# Reading the interface: a minibinder for a PadR family regulator

The target is a PadR family transcriptional regulator from a Gemmatimonadota bacterium, possibly a single domain of it.

Target sequence: MEKVGEFELLVLLAILRQEEEPYANRVREDLEENAGRRVTRGALYRTLDRLAKKGLLEWELEPSSVPERGGHPMRRLLVTEEGVAAASASREVLLRYFEALGPIGPA

Starting minibinder, 88 residues: SGELKRRVEEAIEEAERFIEENPGMPEEDRRILEDNIAHLKYFQKQVEEIEATAGGEPRGQELIEHYRNLLRQAIEEVKEVIEKVRAL

Computed backbone of the complex, before any changes:
């Protein structure tokens, strides 16, 4: 099983959060809005390439929805079964270590 | 062709020079420029590796064009950040 770093884990999880439009631009927006991570396009695409090389992610190029305006193909992203397993393993380790923080604040 | 590679090299040099000449720029903008320098180098390396191993194949050409588009976007982002900082 491939190991994932903290940012790689966030990227895999951000992809899994996209229900209908698992595209890199939506992942970038999600990371900024929900994880407070301002991510350049280059950092994301390099990470996507690393995840794909590890077998944790697949992607295919799709035509832009507005090709007449010079739109570029988009990467449609899919987390593999191995990617889900790696993310789940990391989550379980982290949850165990988070116990040191004690109870989560008031609901 | 070598025109995009020349533009990549020029963007890297311009970004590096701008960082050196503007040590007081916002840290976020400096990081974006530094990230884009690294990404220009990475994407150009990908183009060159695919050209050497799969450049004669349709899938290889599709990947080359994908990375070339990422190079063009990175060049544009360098220009945008420099213009933003100059306007401050």
């Amino acid at each position: 099983m491939e190991k994932v770093g903290e940012f790689e884990l966030l990227v895999l999880l951000a992809i899994l959060r996209q229900e209908e439009e698992p595209y890199a631009n939506r992942v970038r927006e999600d990371l900024e809005e929900n994880a407070g991570r301002r991510v350049t396009r280059g950092a994301l695409y390099r990470t996507l390439d690393r995840l794909a090389k590890k077998g944790l992610l697949e992607w295919e190029l799709e035509p832009s929805s507005v090709p007449e305006r010079g739109g570029h193909p988009m990467r449609r992203l899919l987390v593999t079964e191995e990617g889900v397993a790696a993310a789940s393993a990391s989550r379980e380790v982290l949850l165990r270590y988070f116990e040191a923080l004690g109870p989560i604040g008031p609901a | 062709s070598g025109e995009l590679k020349r533009r990549v090299e020029e963007a890297i040099e311009e970004a590096e020079r701008f960082i050196e000449e503007n040590p007081g720029m916002p840290e976020e903008d400096r990081r974006i420029l530094e990230d884009n320098i690294a990404h220009l180098k990475y994407f150009q390396k990908q183009v060159e590796e695919i050209e050497a191993t799969a450049g004669g194949e349709p899938r290889g050409q599709e990947l080359i064009e994908h990375y070339r588009n990422l190079l063009r976007q990175a060049i544009e982002e360098v220009k945008e950040v420099i213009e933003k900082v100059r306007a401050l």

The site centers on a target helix carrying Arg41, Gly42, Ala43, Tyr45, Arg46 and Asp49. Around it, target loops supply Arg38, Thr40 and His72, and strands supply Trp59, Leu61 and Arg75. The binder meets this surface with its second and third helices.

Nothing here has been assayed: all structures and effects on binding are a model's predictions. Each variant is built on and compared with the reference, the best design so far, and its mutations carry forward only if it becomes the new reference.

## A38E + N69F + K84E

What happens when the binder takes glutamates at positions 38 and 84 and phenylalanine at 69?

Prediction: The variant comes out level with the starting design, which remains the reference. On binder helix 2, Glu38 forms a salt bridge with target Arg46, which alanine only grazed. On helix 3, Phe69 trades a hydrogen bond with target His72 for packing, and position 84 stays out of steady contact. The new interactions bring no net gain.

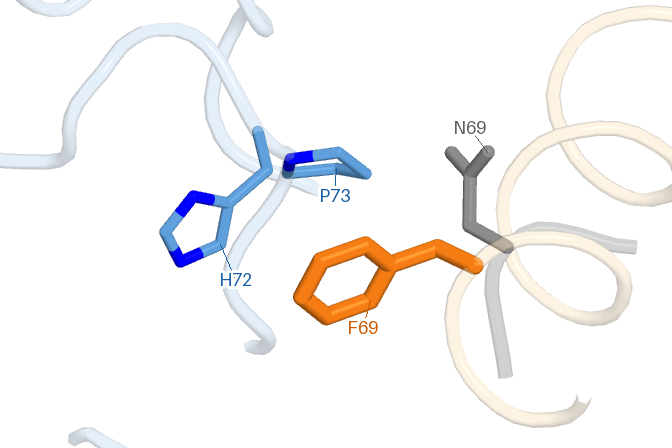
N69F beside target His72 and Pro73, with the old side chain gray, the new one orange and target residues blue. These views use one predicted model apiece and draw its polar contacts as dashes; the discussion ignores those that don't recur across predictions.

## H39R

How does arginine fare in place of His39 on binder helix 2?

Prediction: It comes out far behind. His39 lies against target Gly42, Ala43 and Arg46 and hydrogen-bonds to the backbone of Ala43. With arginine, the model cannot place the binder reliably. A long, positive side chain probably fits poorly so close to the target helix and its Arg46.

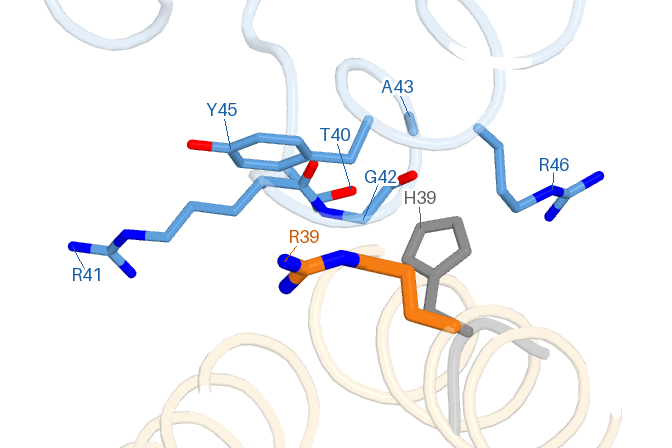
H39R laid onto the earlier pose, with target residues including Gly42, Ala43 and Arg46.

## L70S

What follows when Leu70 on binder helix 3 becomes serine?

Prediction: The variant falls far behind. Leucine rests against the ring of target Tyr45, whereas the serine variant has no dependable bound arrangement. A small, polar side chain likely leaves that aromatic surface without its hydrophobic partner.

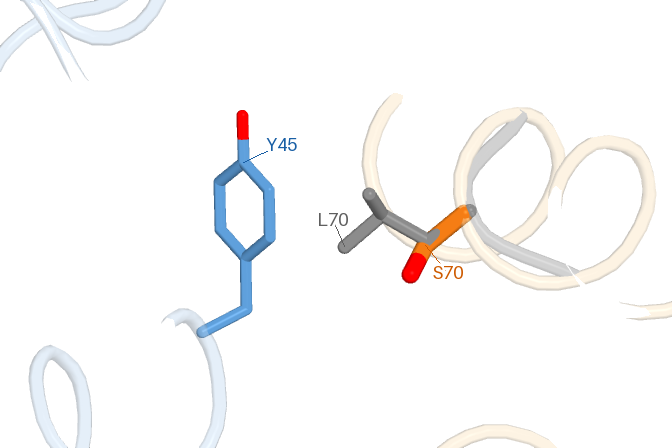
L70S laid onto the earlier pose, beside target Tyr45.

## E62L

What does replacing Glu62 on binder helix 3 with leucine do?

Prediction: Variant and reference finish about even. Either side chain only brushes target Leu61, so the added hydrophobic surface seems to have little to cover. Elsewhere, binder Gln73 gains contact with target Arg41, with no overall benefit.

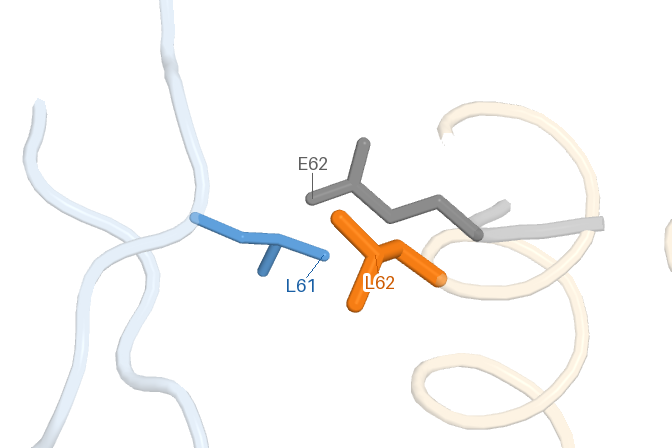
E62L beside target Leu61.

## L70W

How does tryptophan compare with leucine at binder position 70?

Prediction: Tryptophan comes out behind. Leucine's fit against target Tyr45 gives way to a complex too uncertain to interpret. Since serine also loses here, the position appears to need the appropriate size and shape as well as hydrophobicity.

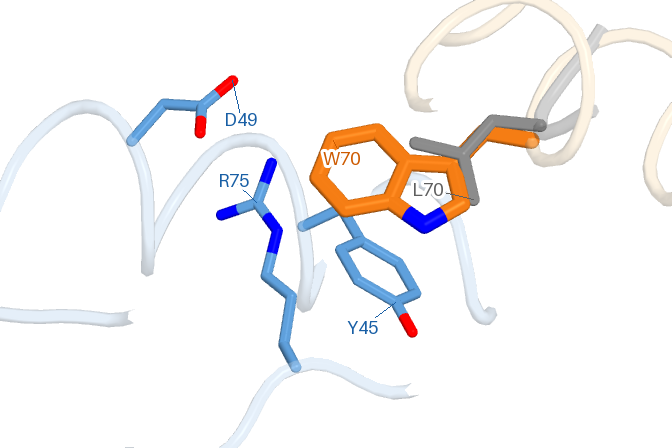
L70W laid onto the earlier pose, with target Tyr45, Asp49 and Arg75.

## A38D

What is the effect of aspartate at binder position 38?

Prediction: The comparison is roughly a tie. Like alanine, aspartate only skims target Arg46. Their charges are complementary, but no salt bridge appears, perhaps because aspartate lacks glutamate's reach.

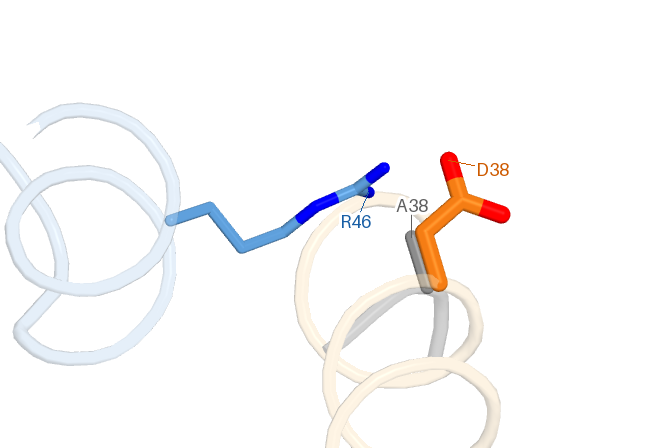
A38D beside target Arg46.

## Y67N

What happens when Tyr67 on binder helix 3 becomes asparagine?

Prediction: The variant lands behind the reference. Tyrosine hydrogen-bonds to target Asp49, and without it the binder's placement becomes uncertain. Asparagine can also donate a hydrogen bond, but is probably too short to span the same gap.

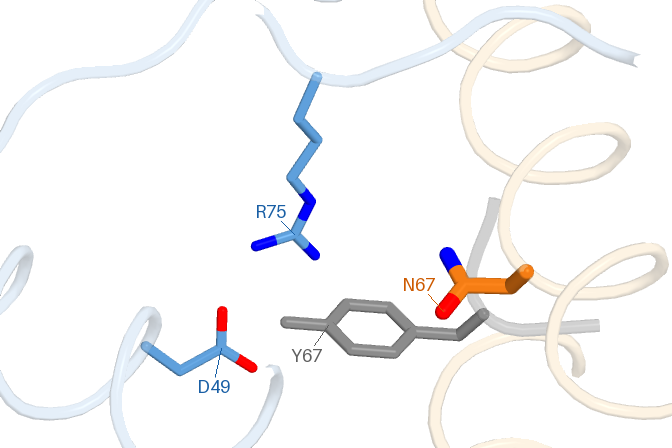
Y67N with target Asp49 and Arg75.

## E28D

Does it matter whether position 28 on binder helix 2 holds glutamate or aspartate?

Prediction: The two come out about level. The shorter acid loses the salt bridge to target Arg38, while binder Tyr67 gains a hydrogen bond to target Arg75. Either the bridge contributes little or the new bond offsets its loss.

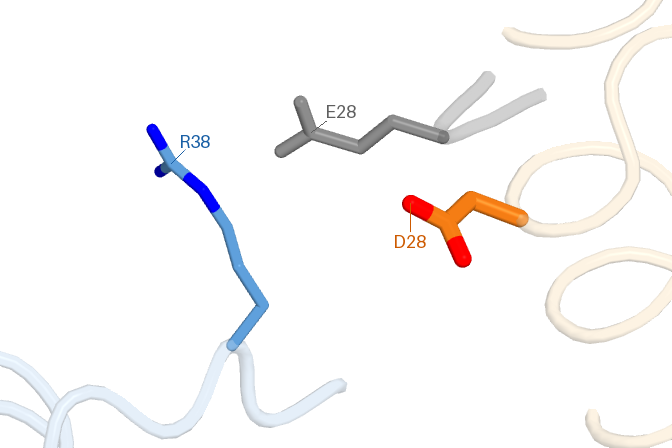
E28D beside target Arg38.

## E77N

How does the design respond to asparagine in place of Glu77 on binder helix 3?

Prediction: It drops far behind. Glu77 forms a salt bridge with target Arg41, which the shorter, neutral asparagine cannot do, and the model finds no convincing way to dock the variant. This charge pair may help hold the starting design in position.

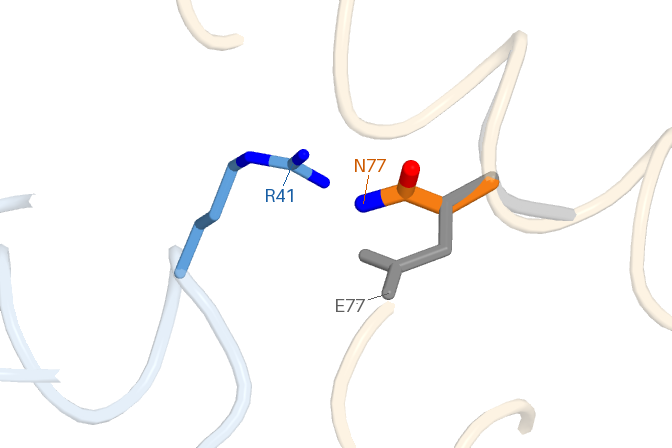
E77N laid onto the earlier pose, beside target Arg41.

## N69F + A74S + K84E

What comes of combining Phe69, Ser74 and Glu84 on binder helix 3?

Prediction: This variant comes out ahead and becomes the reference, carrying all three mutations forward. Phe69 lies against target His72 in place of asparagine's hydrogen bond, while positions 74 and 84 have no lasting target contact before or after. Binder Ile32 also gains packing with target Arg38, and binder Tyr67 a hydrogen bond to target Arg75.

Pairing two rings is chemically plausible, but all these gains also appear in A38E + N69F + K84E, which only ties. The contacts do not explain the difference, and no single mutation can take the credit.

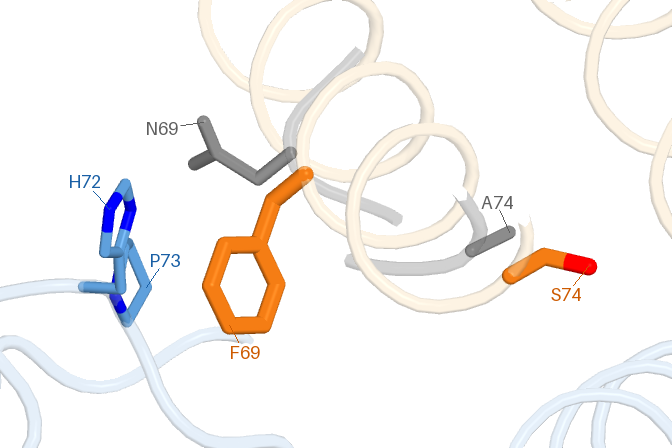
N69F and A74S with target His72 and Pro73.

## E28R + D29E + L63R

How does the binder fare with Arg28 and Glu29 on helix 2 and Arg63 on helix 3?

Prediction: It finishes behind the new reference. Positions 28 and 29 lose touch with target Arg38. Where Leu63 lay against target Trp59, Arg63 sits near the like-charged target Lys53. The binder shifts, and its Ile32 leaves target Arg38 and Thr40. Repulsion and lost hydrophobic packing may both contribute, though their shares cannot be separated.

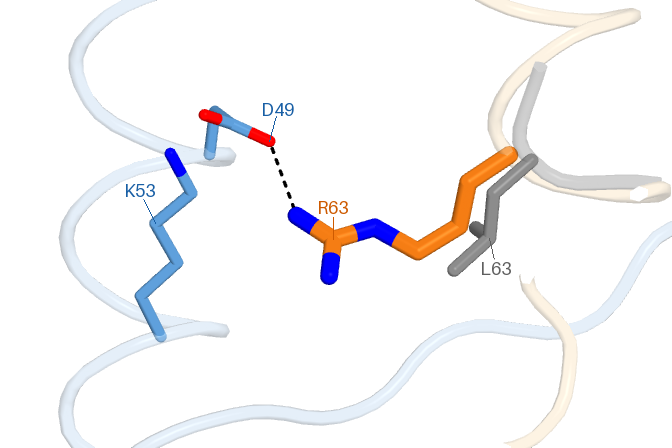
L63R with target Asp49 and Lys53, the old binder laid onto the new pose.

## H39A

How does alanine fare in place of binder His39?

Prediction: Alanine comes out far ahead, and this variant becomes the reference. Of histidine's contacts with target Gly42, Ala43 and Arg46, alanine keeps only the one with Gly42. Meanwhile, binder Asp35 now sits against target Thr40 and hydrogen-bonds to it.

Glycine has no side chain, so a small residue opposite may let the helices nestle together. That reading also fits arginine's poor showing here. A residue with many contacts is not necessarily the best fit.

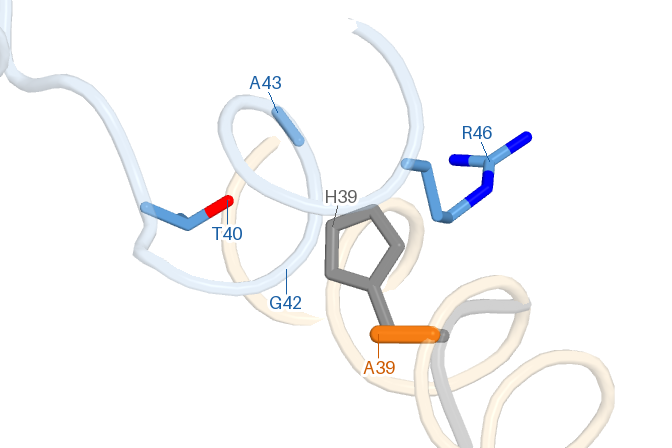
H39A with target Thr40, Gly42, Ala43 and Arg46.

## D35F + F69Y + L70I

What results from putting phenylalanine at binder position 35, tyrosine at 69 and isoleucine at 70?

Prediction: The variant ends up far behind. In the reference, these positions meet target Thr40, His72 and Tyr45, respectively; afterward, no trustworthy complex emerges. Phenylalanine cannot reproduce aspartate's side-chain hydrogen bond, tyrosine adds a hydroxyl, and isoleucine branches closer to the backbone than leucine. Any of these could contribute.

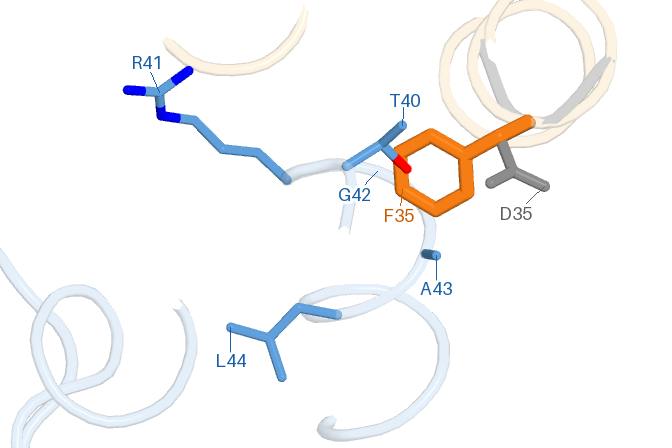
D35F laid onto the earlier pose, with target Thr40 through Leu44.

## I32N + D35T + A39T

What happens with asparagine at 32 and threonines at 35 and 39, all on binder helix 2?

Prediction: The combination comes out behind. Ile32 covers target Arg38 and Thr40, whereas Asn32 hardly reaches Thr40. Thr35 keeps contact with target Thr40 but loses the hydrogen bond. Thr39 still meets target Gly42 and adds a hydrogen bond to target Arg46. Binder Arg31 also loses its bond to the backbone of target Arg38, so a looser fit along this loop may outweigh the additions.

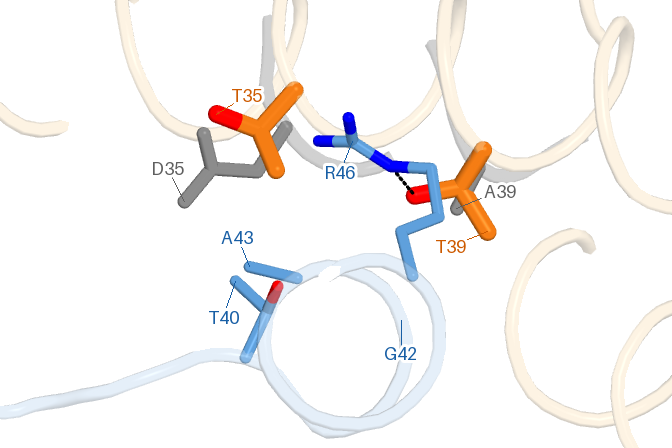
D35T and A39T with target Thr40, Gly42, Ala43 and Arg46.

## R59Q + Y67K + F69H

How do Gln59, Lys67 and His69 perform together on binder helix 3?

Prediction: They put the variant far behind. Lys67 forms a salt bridge with target Asp49, replacing tyrosine's hydrogen bonds to target Asp49 and Arg75. His69 only grazes target His72, where phenylalanine packed, and position 59 has no steady contact either way. Packing with target Trp59 and Leu61 also suffers elsewhere. The new salt bridge apparently cannot make up for these losses.

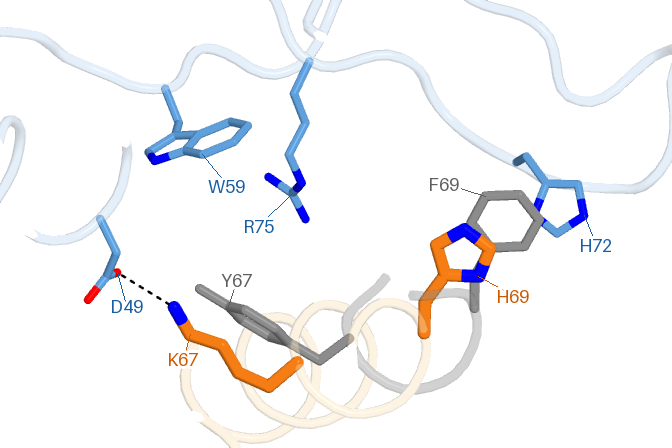
Y67K and F69H with target Asp49, Trp59, His72 and Arg75.

## A38V

What does valine do at binder position 38?

Prediction: It leaves the design about level with the reference. Valine makes fuller contact with target Arg46 than alanine does, while binder Asp35 loses its hydrogen bond to target Thr40. The changes may cancel, or both may be minor.

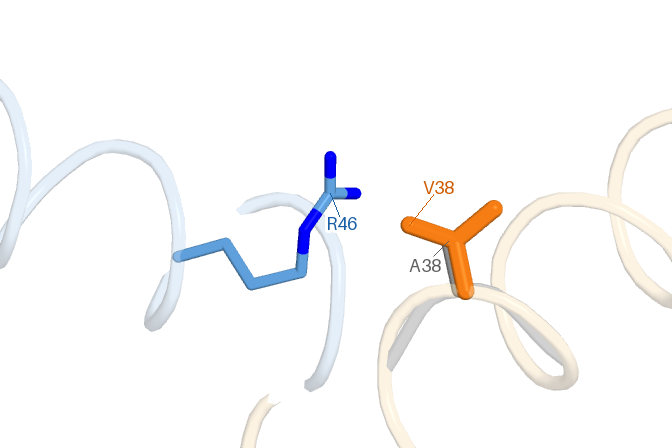
A38V beside target Arg46.

## R59V + Y67F + L70I

What follows from placing Val59, Phe67 and Ile70 on binder helix 3?

Prediction: The variant comes out far behind. Lacking tyrosine's hydroxyl, Phe67 loses the hydrogen bonds to target Asp49 and Arg75. Ile70 still meets target Tyr45, and position 59 remains without a steady partner. Elsewhere, binder Phe43 moves from target Gly42 to Arg46. The missing hydroxyl is a plausible cause, consistent with the other replacements of Tyr67, but this variant does not isolate it.

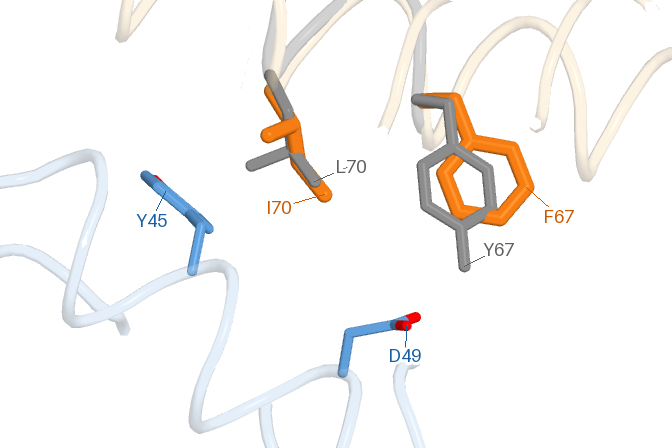
Y67F and L70I with target Tyr45 and Asp49, the old binder laid onto the new pose.

## A38G

What does glycine do at binder position 38?

Prediction: It comes out neither ahead nor behind, and alanine stays. Both make only glancing contact with target Arg46. Together with the aspartate and valine results, this suggests a tolerant position at the rim of the interface.

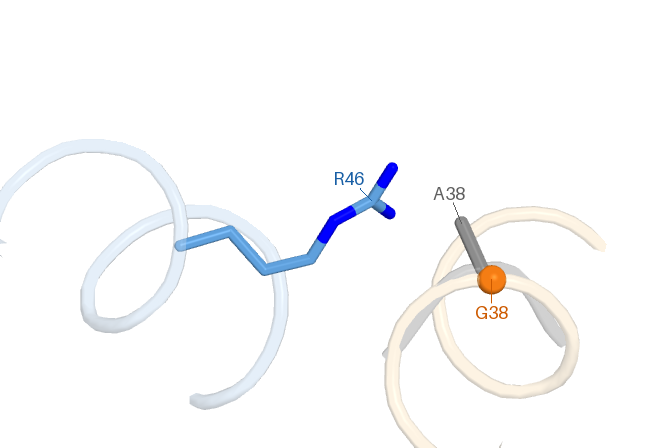
A38G beside target Arg46.

## The resulting design

The best design overall is H39A + N69F + A74S + K84E. It comes out far ahead of the start in the prediction, with a confidently modelled interface.

Final sequence: SGELKRRVEEAIEEAERFIEENPGMPEEDRRILEDNIAALKYFQKQVEEIEATAGGEPRGQELIEHYRFLLRQSIEEVKEVIEEVRAL

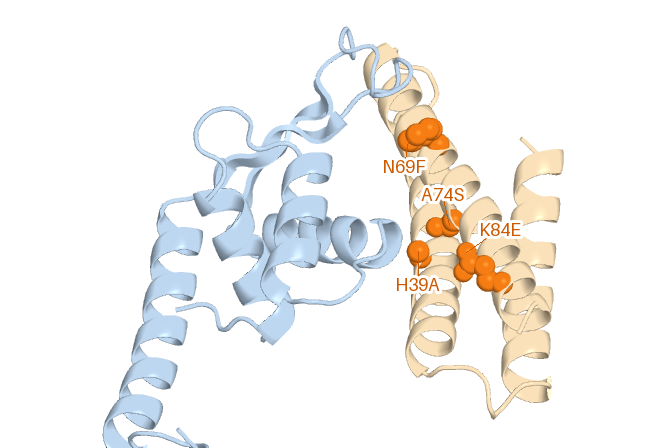
The whole final complex, with the target pale blue, the binder pale orange and side chains that differ from the start as orange spheres.

## What this target wants from a binder

On binder helix 2, the predictions favor a small side chain at position 39, facing target Gly42; alanine there is the only gain traced to a single mutation. Nearby, hydrophobic Ile32 and hydrogen-bonding Asp35 fit the target loop around Thr40, though both are changed only in combinations. Binder Tyr42 and Phe43 lay aromatic rings against the target helix, but their importance is untested.

On helix 3, the predictions favor leucine at 70 against target Tyr45, and tyrosine at 67 to reach target Asp49 and Arg75. With less direct support, they favor Leu63 against target Trp59 and Phe69 against target His72. Binder Glu77 is worth keeping: replacing it with asparagine sets the starting design far back, although its salt bridge to target Arg41 is not among the final contacts.

The modelled results argue against bulky side chains at binder position 39, much smaller or larger ones at 70, and replacing Tyr67. More tentatively, they discourage adding positive charge near this arginine-rich site. Binder positions 38 and 62 accept the substitutions tried without benefit, so an added contact alone is no reason to expect tighter binding.